Designing a nanobody against PhnG

The target is the phosphonate C-P lyase system protein PhnG from Chloroflexales: MLTLSHILSCSPPHLVCELADQVLACYDQHAIRFISGPRYVLVQLRMRDGVAETLFNAGEILVTETRLELNGQFGFGMVIGRDPDHATALAILDAALRMPGDPHADLRPKIAALGHQLGTAYERRFAAAAATRVDFETF

The starting nanobody, numbered sequentially along its chain: QLQLVESGGGLVQAGGSMRLSCAASGFIPFIPVGWHRQAPGKQRELVAKIGFLTTSYDDSVKGRFTISRDNTKNTVYLQMNSLKVEDTAVYYCAAQKNVDGGPIYYWGQGTQVTVSS

Co-folded model of the target and the binder:
Amino acid sequence: MLTLSHILSCSPPHLVCELADQVLACYDQHAIRFISGPRYVLVQLRMRDGVAETLFNAGEILVTETRLELNGQFGFGMVIGRDPDHATALAILDAALRMPGDPHADLRPKIAALGHQLGTAYERRFAAAAATRVDFETF
Amino acid sequence: QLQLVESGGGLVQAGGSMRLSCAASGFIPFIPVGWHRQAPGKQRELVAKIGFLTTSYDDSVKGRFTISRDNTKNTVYLQMNSLKVEDTAVYYCAAQKNVDGGPIYYWGQGTQVTVSS
Repeated sequence: MLTLSHILSCSPPHLVCELADQVLACYDQHAIRFISGPRYVLVQLRMRDGVAETLFNAGEILVTETRLELNGQFGFGMVIGRDPDHATALAILDAALRMPGDPHADLRPKIAALGHQLGTAYERRFAAAAATRVDFETF
Repeated sequence: QLQLVESGGGLVQAGGSMRLSCAASGFIPFIPVGWHRQAPGKQRELVAKIGFLTTSYDDSVKGRFTISRDNTKNTVYLQMNSLKVEDTAVYYCAAQKNVDGGPIYYWGQGTQVTVSS
């Protein structure tokens, strides 16, 4: 079961950015205020040792993050890698979905549709990889 | 009211380049702006569109045309390279604002682009 935030962070960036641009088209230049970012940040990957039940550093991950307000509503976006526009799109959509009265409720079925496309795309990648492996091994 | 004025059109030989400008009377960085074209006897068609985070192009111009924006001048540009006779048309810029009941469009007057062989 995928959350809306998880779907957006894993979806193709251009589709997420298009949704964010649709939201922004409802507002003027005064509606958005950047608090920080988009910026690149290294975050520590911490994992729990299943035997010892302790946290340990497993490495670092480069992320892009953006914090902003849309019409006074705080929004946050973070994606793995270097993608300022994707992180900013996530922040815009996060703010839009947090607004009192849910004025952007139409985003929810659109994001759910992206989740379906992710499932379908994953299934196609797996099938293509399996077919390629089989062909290679039949040599 | 938001007003849009196109400029930069004219006559150019096939294979040449041209840059169109769309100057806006107000701030446009969050408002999607598109370039449309209308050839004689044809319907107006979207050629390229720029939003805050996205750009998109009609398949017939991908790789040849580039849309861009200069927020300090409130101006959107269309750089057209490798022009073909089929690109001959009146080019219009349009801004789209989404409101309850659907989008509202603001159109410029158009600028003629003629590509000779």

Nothing here is measured: every structure and every effect on binding is a computed prediction.

Design 1. Carrying F30H, the binder is predicted to bind about as well as the template, meaning the best design so far, here the starting one. In CDR1, F30 rests against target L24, D28, Q29 and I32, while histidine keeps only Q29 and I32. The lost contacts seem to matter little, but without a gain, F30 stays.

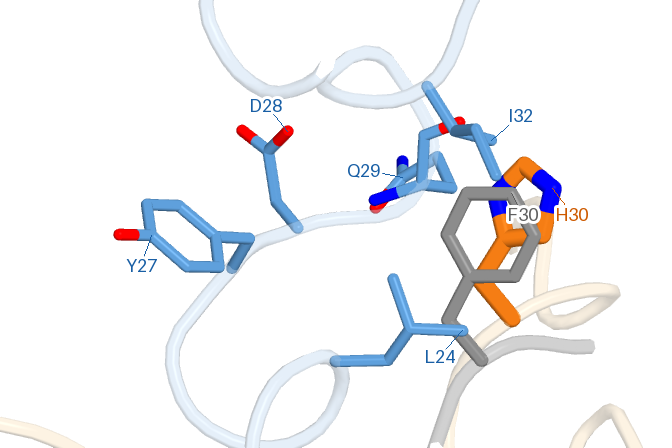
F30H beside target L24, D28, Q29 and I32, with the old side chain gray, the new one orange and target residues blue. Throughout, dashed lines are the polar contacts of just the one model drawn; the text follows the consensus of the predictions, so the two can differ.

Design 2. By the model's reckoning, the L53M+T54M+K97W variant is a far weaker binder than the template. In the template's CDR2, L53 lies against target C17, D85, T88 and A89, T54 meets C17 and E18, and both hydrogen-bond to D21. In CDR3, K97 grazes target A25. The variant cannot be placed reliably, and no single change can be blamed.

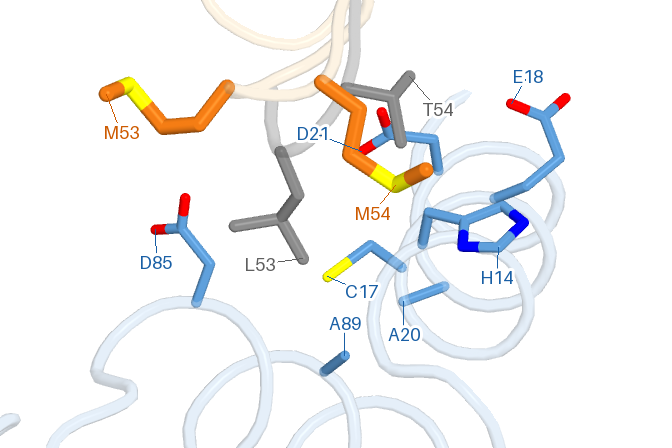
L53M+T54M laid onto the template's pose, near target C17, E18, D21 and A89.

Design 3. Applied to the template, F27D+G51Y+T54E is predicted to disfavor binding strongly. Binder F27 ordinarily leans on target Q29, while G51 and T54 sit by target D21. The variant has no dependable pose. Crowding at 51 or repulsion between E54 and the target's acidic E18 and D21 could contribute, but the effects are not separated.

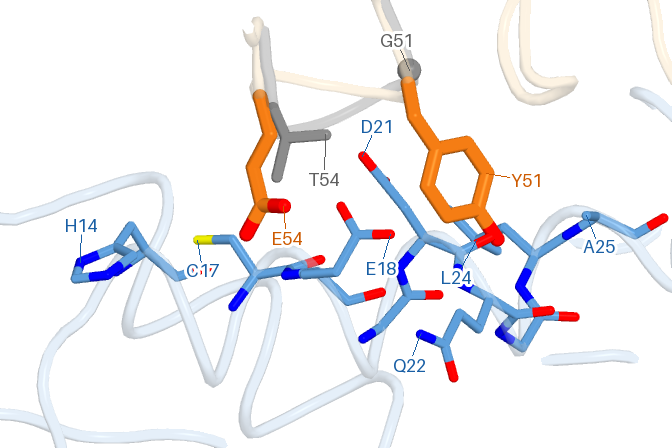
G51Y+T54E laid onto the template's pose, near target E18, D21 and Q22.

Design 4. Carrying L53I, the binder is expected to bind far worse than the template. Leucine's fit against target C17, D85, T88 and A89 gives way to an uncertain placement. Isoleucine is just as large and also hydrophobic, but branches nearer the backbone, so shape probably matters here.

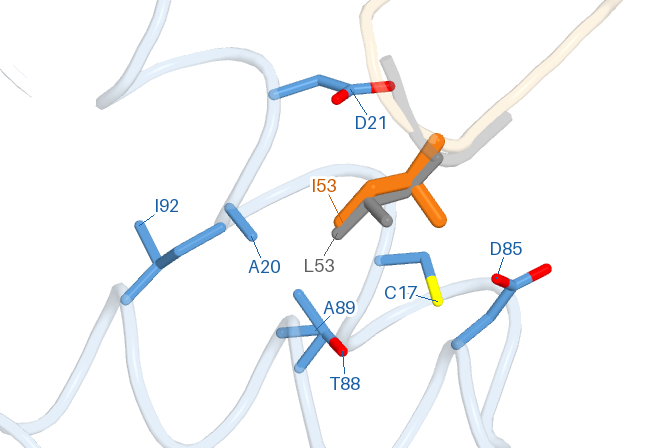
L53I among target C17, D85, T88 and A89.

Design 5. By the model's reckoning, the T54Y variant is a weaker binder than the template. Tyrosine touches target C17, E18 and D21 and keeps the backbone hydrogen bond to D21, against which binder L53 now also presses. Threonine's side-chain hydrogen bond to D21 disappears, however, and the added packing apparently cannot replace it.

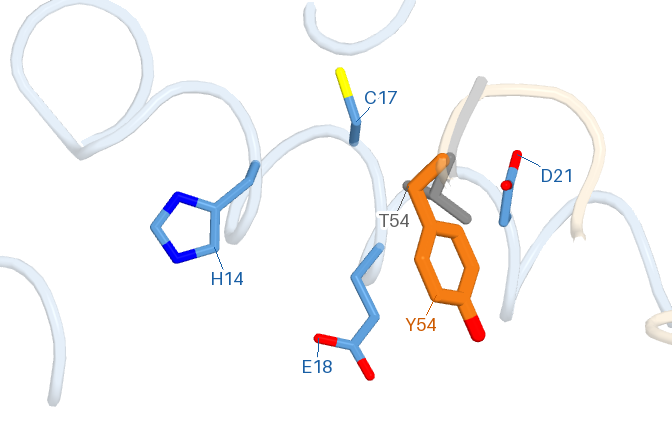
T54Y beside target C17, E18 and D21.

Design 6. Applied to the template, F52Y+L53F+K97R favors predicted binding, and this variant becomes the template. Binder F53 keeps leucine's partners and extends its packing to target A20, D21, L24 and I92, suggesting that the ring fills this partly hydrophobic patch better. Y52 retains target L24 and the backbone bond to D21 but loses F34. R97, like lysine, only brushes target A25. This design alone cannot apportion the credit.

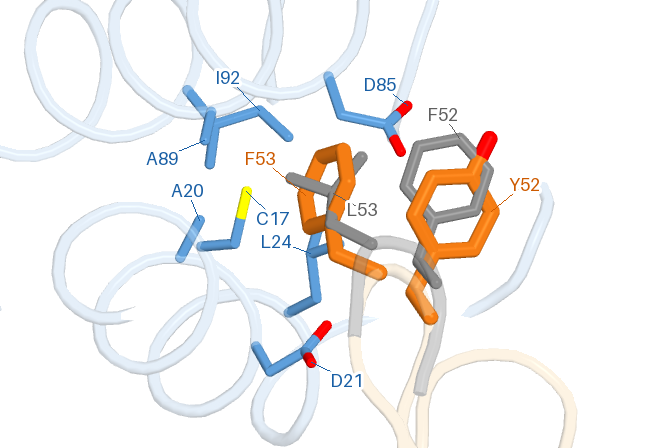
F52Y+L53F with target A20, D21, L24 and I92.

Design 7. With T54S, the binder is predicted to bind worse than the template. Serine preserves both the backbone and side-chain hydrogen bonds to target D21 but loses the packing against C17 and E18. Taken with T54Y, this suggests that threonine does two jobs: its hydroxyl bonds and its methyl packs.

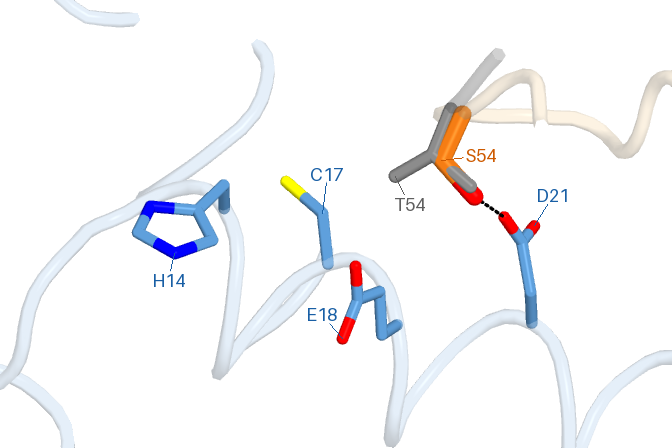
T54S beside target C17, E18 and D21.

Design 8. The model rates the Y52N variant a much weaker binder than the template. Binder Y52 lies on target L24 and bonds through the backbone to D21, whereas the variant finds no convincing position. A small polar amide is probably a poor substitute for a ring against leucine.

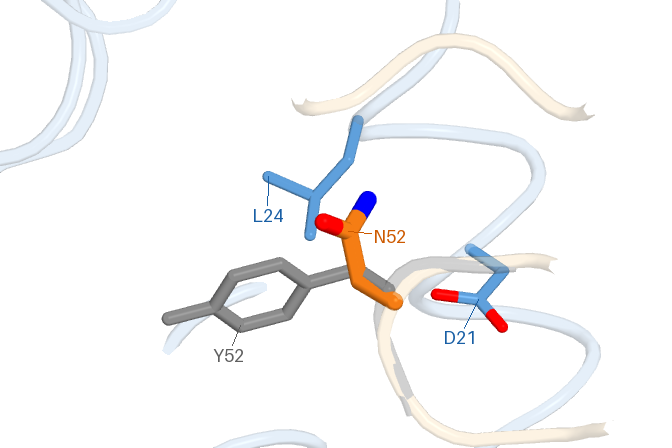
Y52N next to target D21 and L24.

Design 9. Applied to the template, I31L favors binding in the model and is carried forward. Binder I31, in CDR1, has no lasting contact with the target, while leucine reaches target A25. Moving the branch point outward may bring a methyl group within reach of this small nonpolar residue.

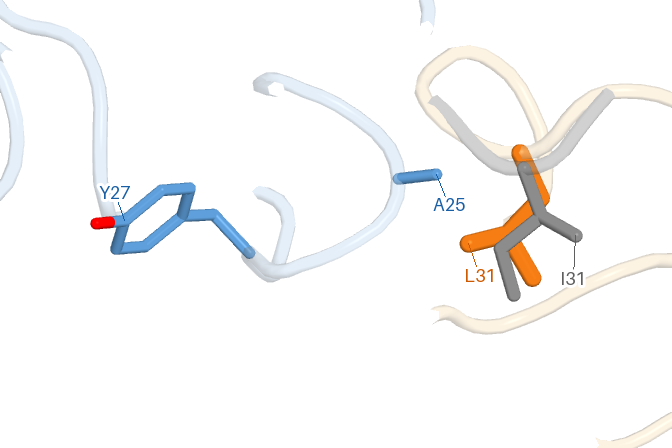
I31L near target A25 and Y27.

Design 10. Carrying Y52F+F53L+R97K, the binder is expected to bind far worse than the template. Restoring these starting residues leaves the contacts at 52 and 97 as they are, but position 53 stops packing against target A20, D21 and I92. A new hydrogen bond from binder T54 to target E18 evidently does not make up for the combined changes.

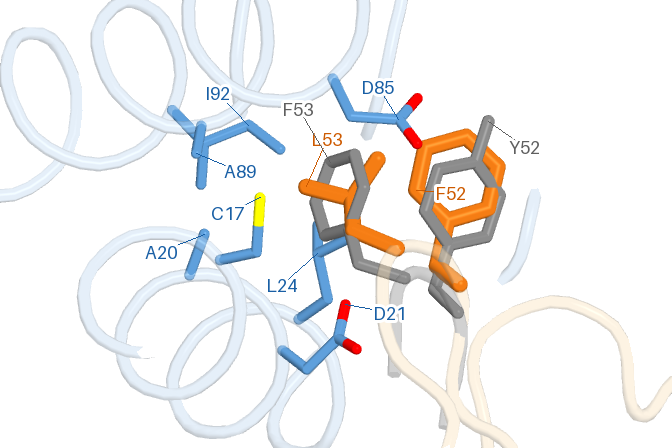
Y52F+F53L with target A20, D21, L24 and I92.

Design 11. By the model's reckoning, the F53L variant is a weaker binder than the template. Leucine keeps the backbone bond to target D21 but gives up packing against A20, D21, T88 and I92, and binder L31 loses target A25. This isolates a benefit of F53. The drop is smaller than in design 10, hinting that Y52, R97 or both also help.

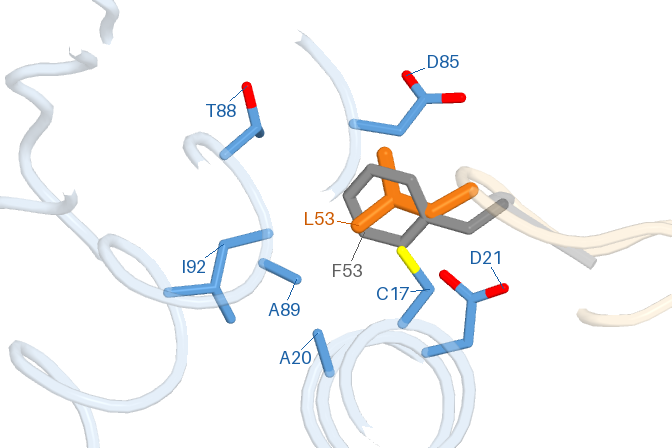
F53L among target A20, D21, T88 and I92.

Design 12. Applied to the template, G51E strongly disfavors modelled binding. Binder G51 lies just within reach of target D21, and with glutamate no trustworthy pose emerges. A side chain may simply lack room here, and a negative charge beside D21 could add to the cost.

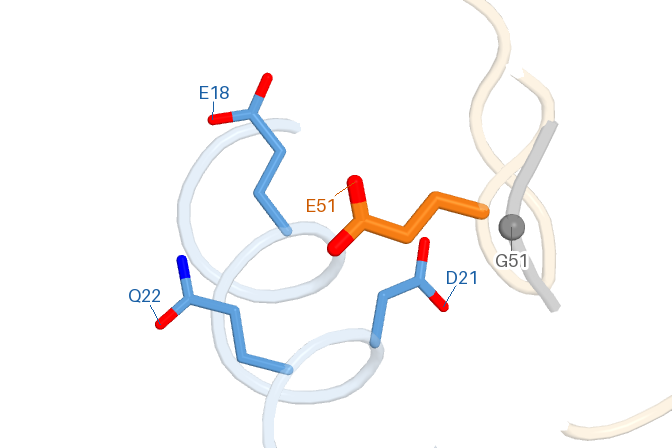
G51E laid onto the template's pose, near target E18, D21 and Q22.

Design 13. With F53L+R97K+G102L, the binder is predicted to bind much worse than the template. Position 53 loses the same packing as in design 11. Residue 97 still only skims target A25, and neither glycine nor leucine at 102 makes steady contact. The contacts do not explain why this fares worse than F53L alone.

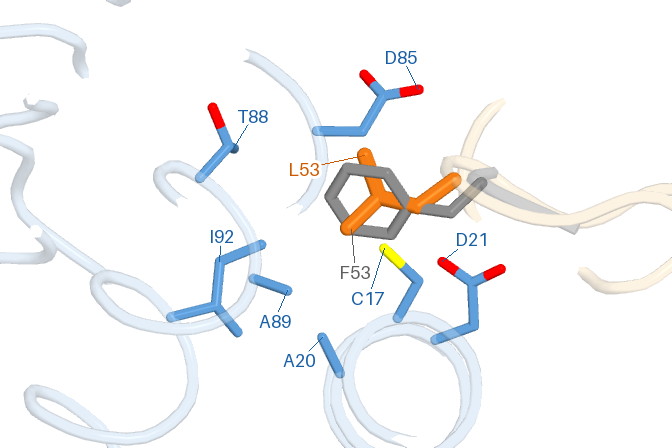
The F53L change of this design, among target C17, A20, A89 and I92.

Design 14. The model judges the G51R variant a weaker binder than the template. The nanobody sits differently, and glycine's faint contact with target D21 is replaced by glancing contacts with H14, C17, E18 and D85. Since both charges do poorly at 51, size is the likelier shared problem.

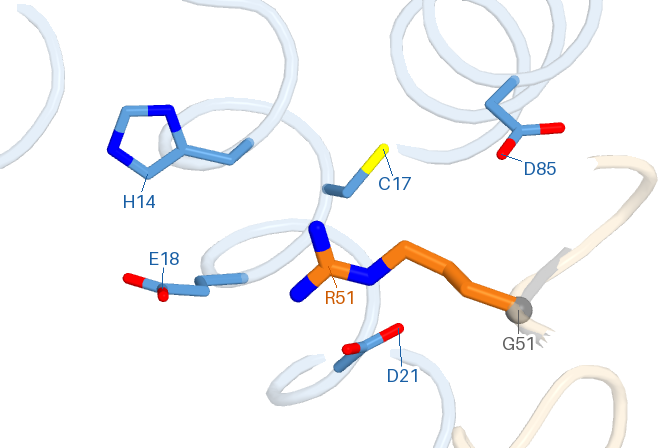
G51R with the template laid onto the variant's pose, near target H14, C17, E18 and D85.

Design 15. Applied to the template, P32I is predicted to favor binding and is kept. Binder P32 touches target A25, and isoleucine adds Q22. Binder F30 gains a backbone-to-backbone hydrogen bond with target A25, and binder N98 a hydrogen bond to Q22, although binder L31 loses its contact with A25. Removing proline's rigid ring may let CDR1 settle differently against the target helix.

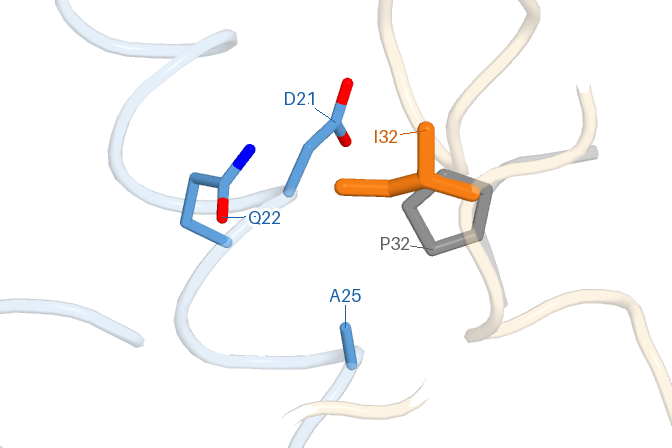
P32I beside target D21, Q22 and A25.

Design 15 is the best overall, and is predicted to bind far better than the start, with a confidently modelled interface. It carries I31L+P32I+F52Y+L53F+K97R: QLQLVESGGGLVQAGGSMRLSCAASGFIPFLIVGWHRQAPGKQRELVAKIGYFTTSYDDSVKGRFTISRDNTKNTVYLQMNSLKVEDTAVYYCAAQRNVDGGPIYYWGQGTQVTVSS

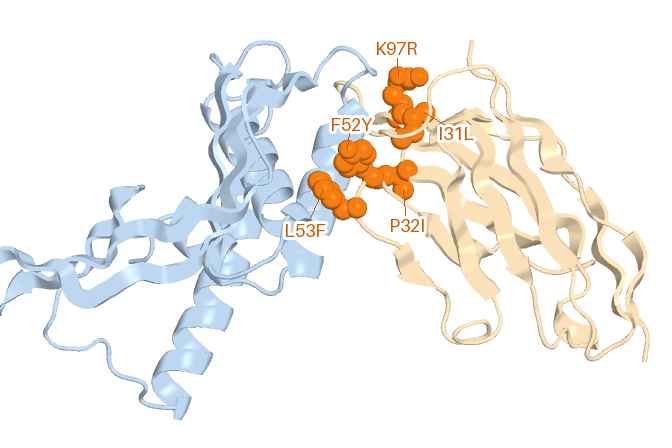
The final complex, with the target pale blue, the binder pale orange and side chains that differ from the start as orange spheres.

The predictions favor a binder whose CDR2 grips target D21 through backbone hydrogen bonds from positions 52, 53 and 54. They prefer an aromatic ring at 52 against target L24, and phenylalanine at 53 in the patch formed by target C17, A20, D85, T88, A89 and I92. At 54 they prefer threonine, which both bonds to D21 and packs against C17 and E18.

In CDR1, they favor leucine at 31, though its direct contact does not persist, and isoleucine at 32 against target Q22 and A25. Binder F27 and F30 cover the target loop around D28, with histidine tolerated at 30 in the starting design. In CDR3, N98 supplies hydrogen bonds to target Q22 and A25, while any benefit of R97 remains unisolated. The changes to avoid, on these predictions, are large side chains in place of G51, a small polar residue at 52, isoleucine or leucine at 53, and replacements for T54 that sacrifice either its hydrogen bond or its packing.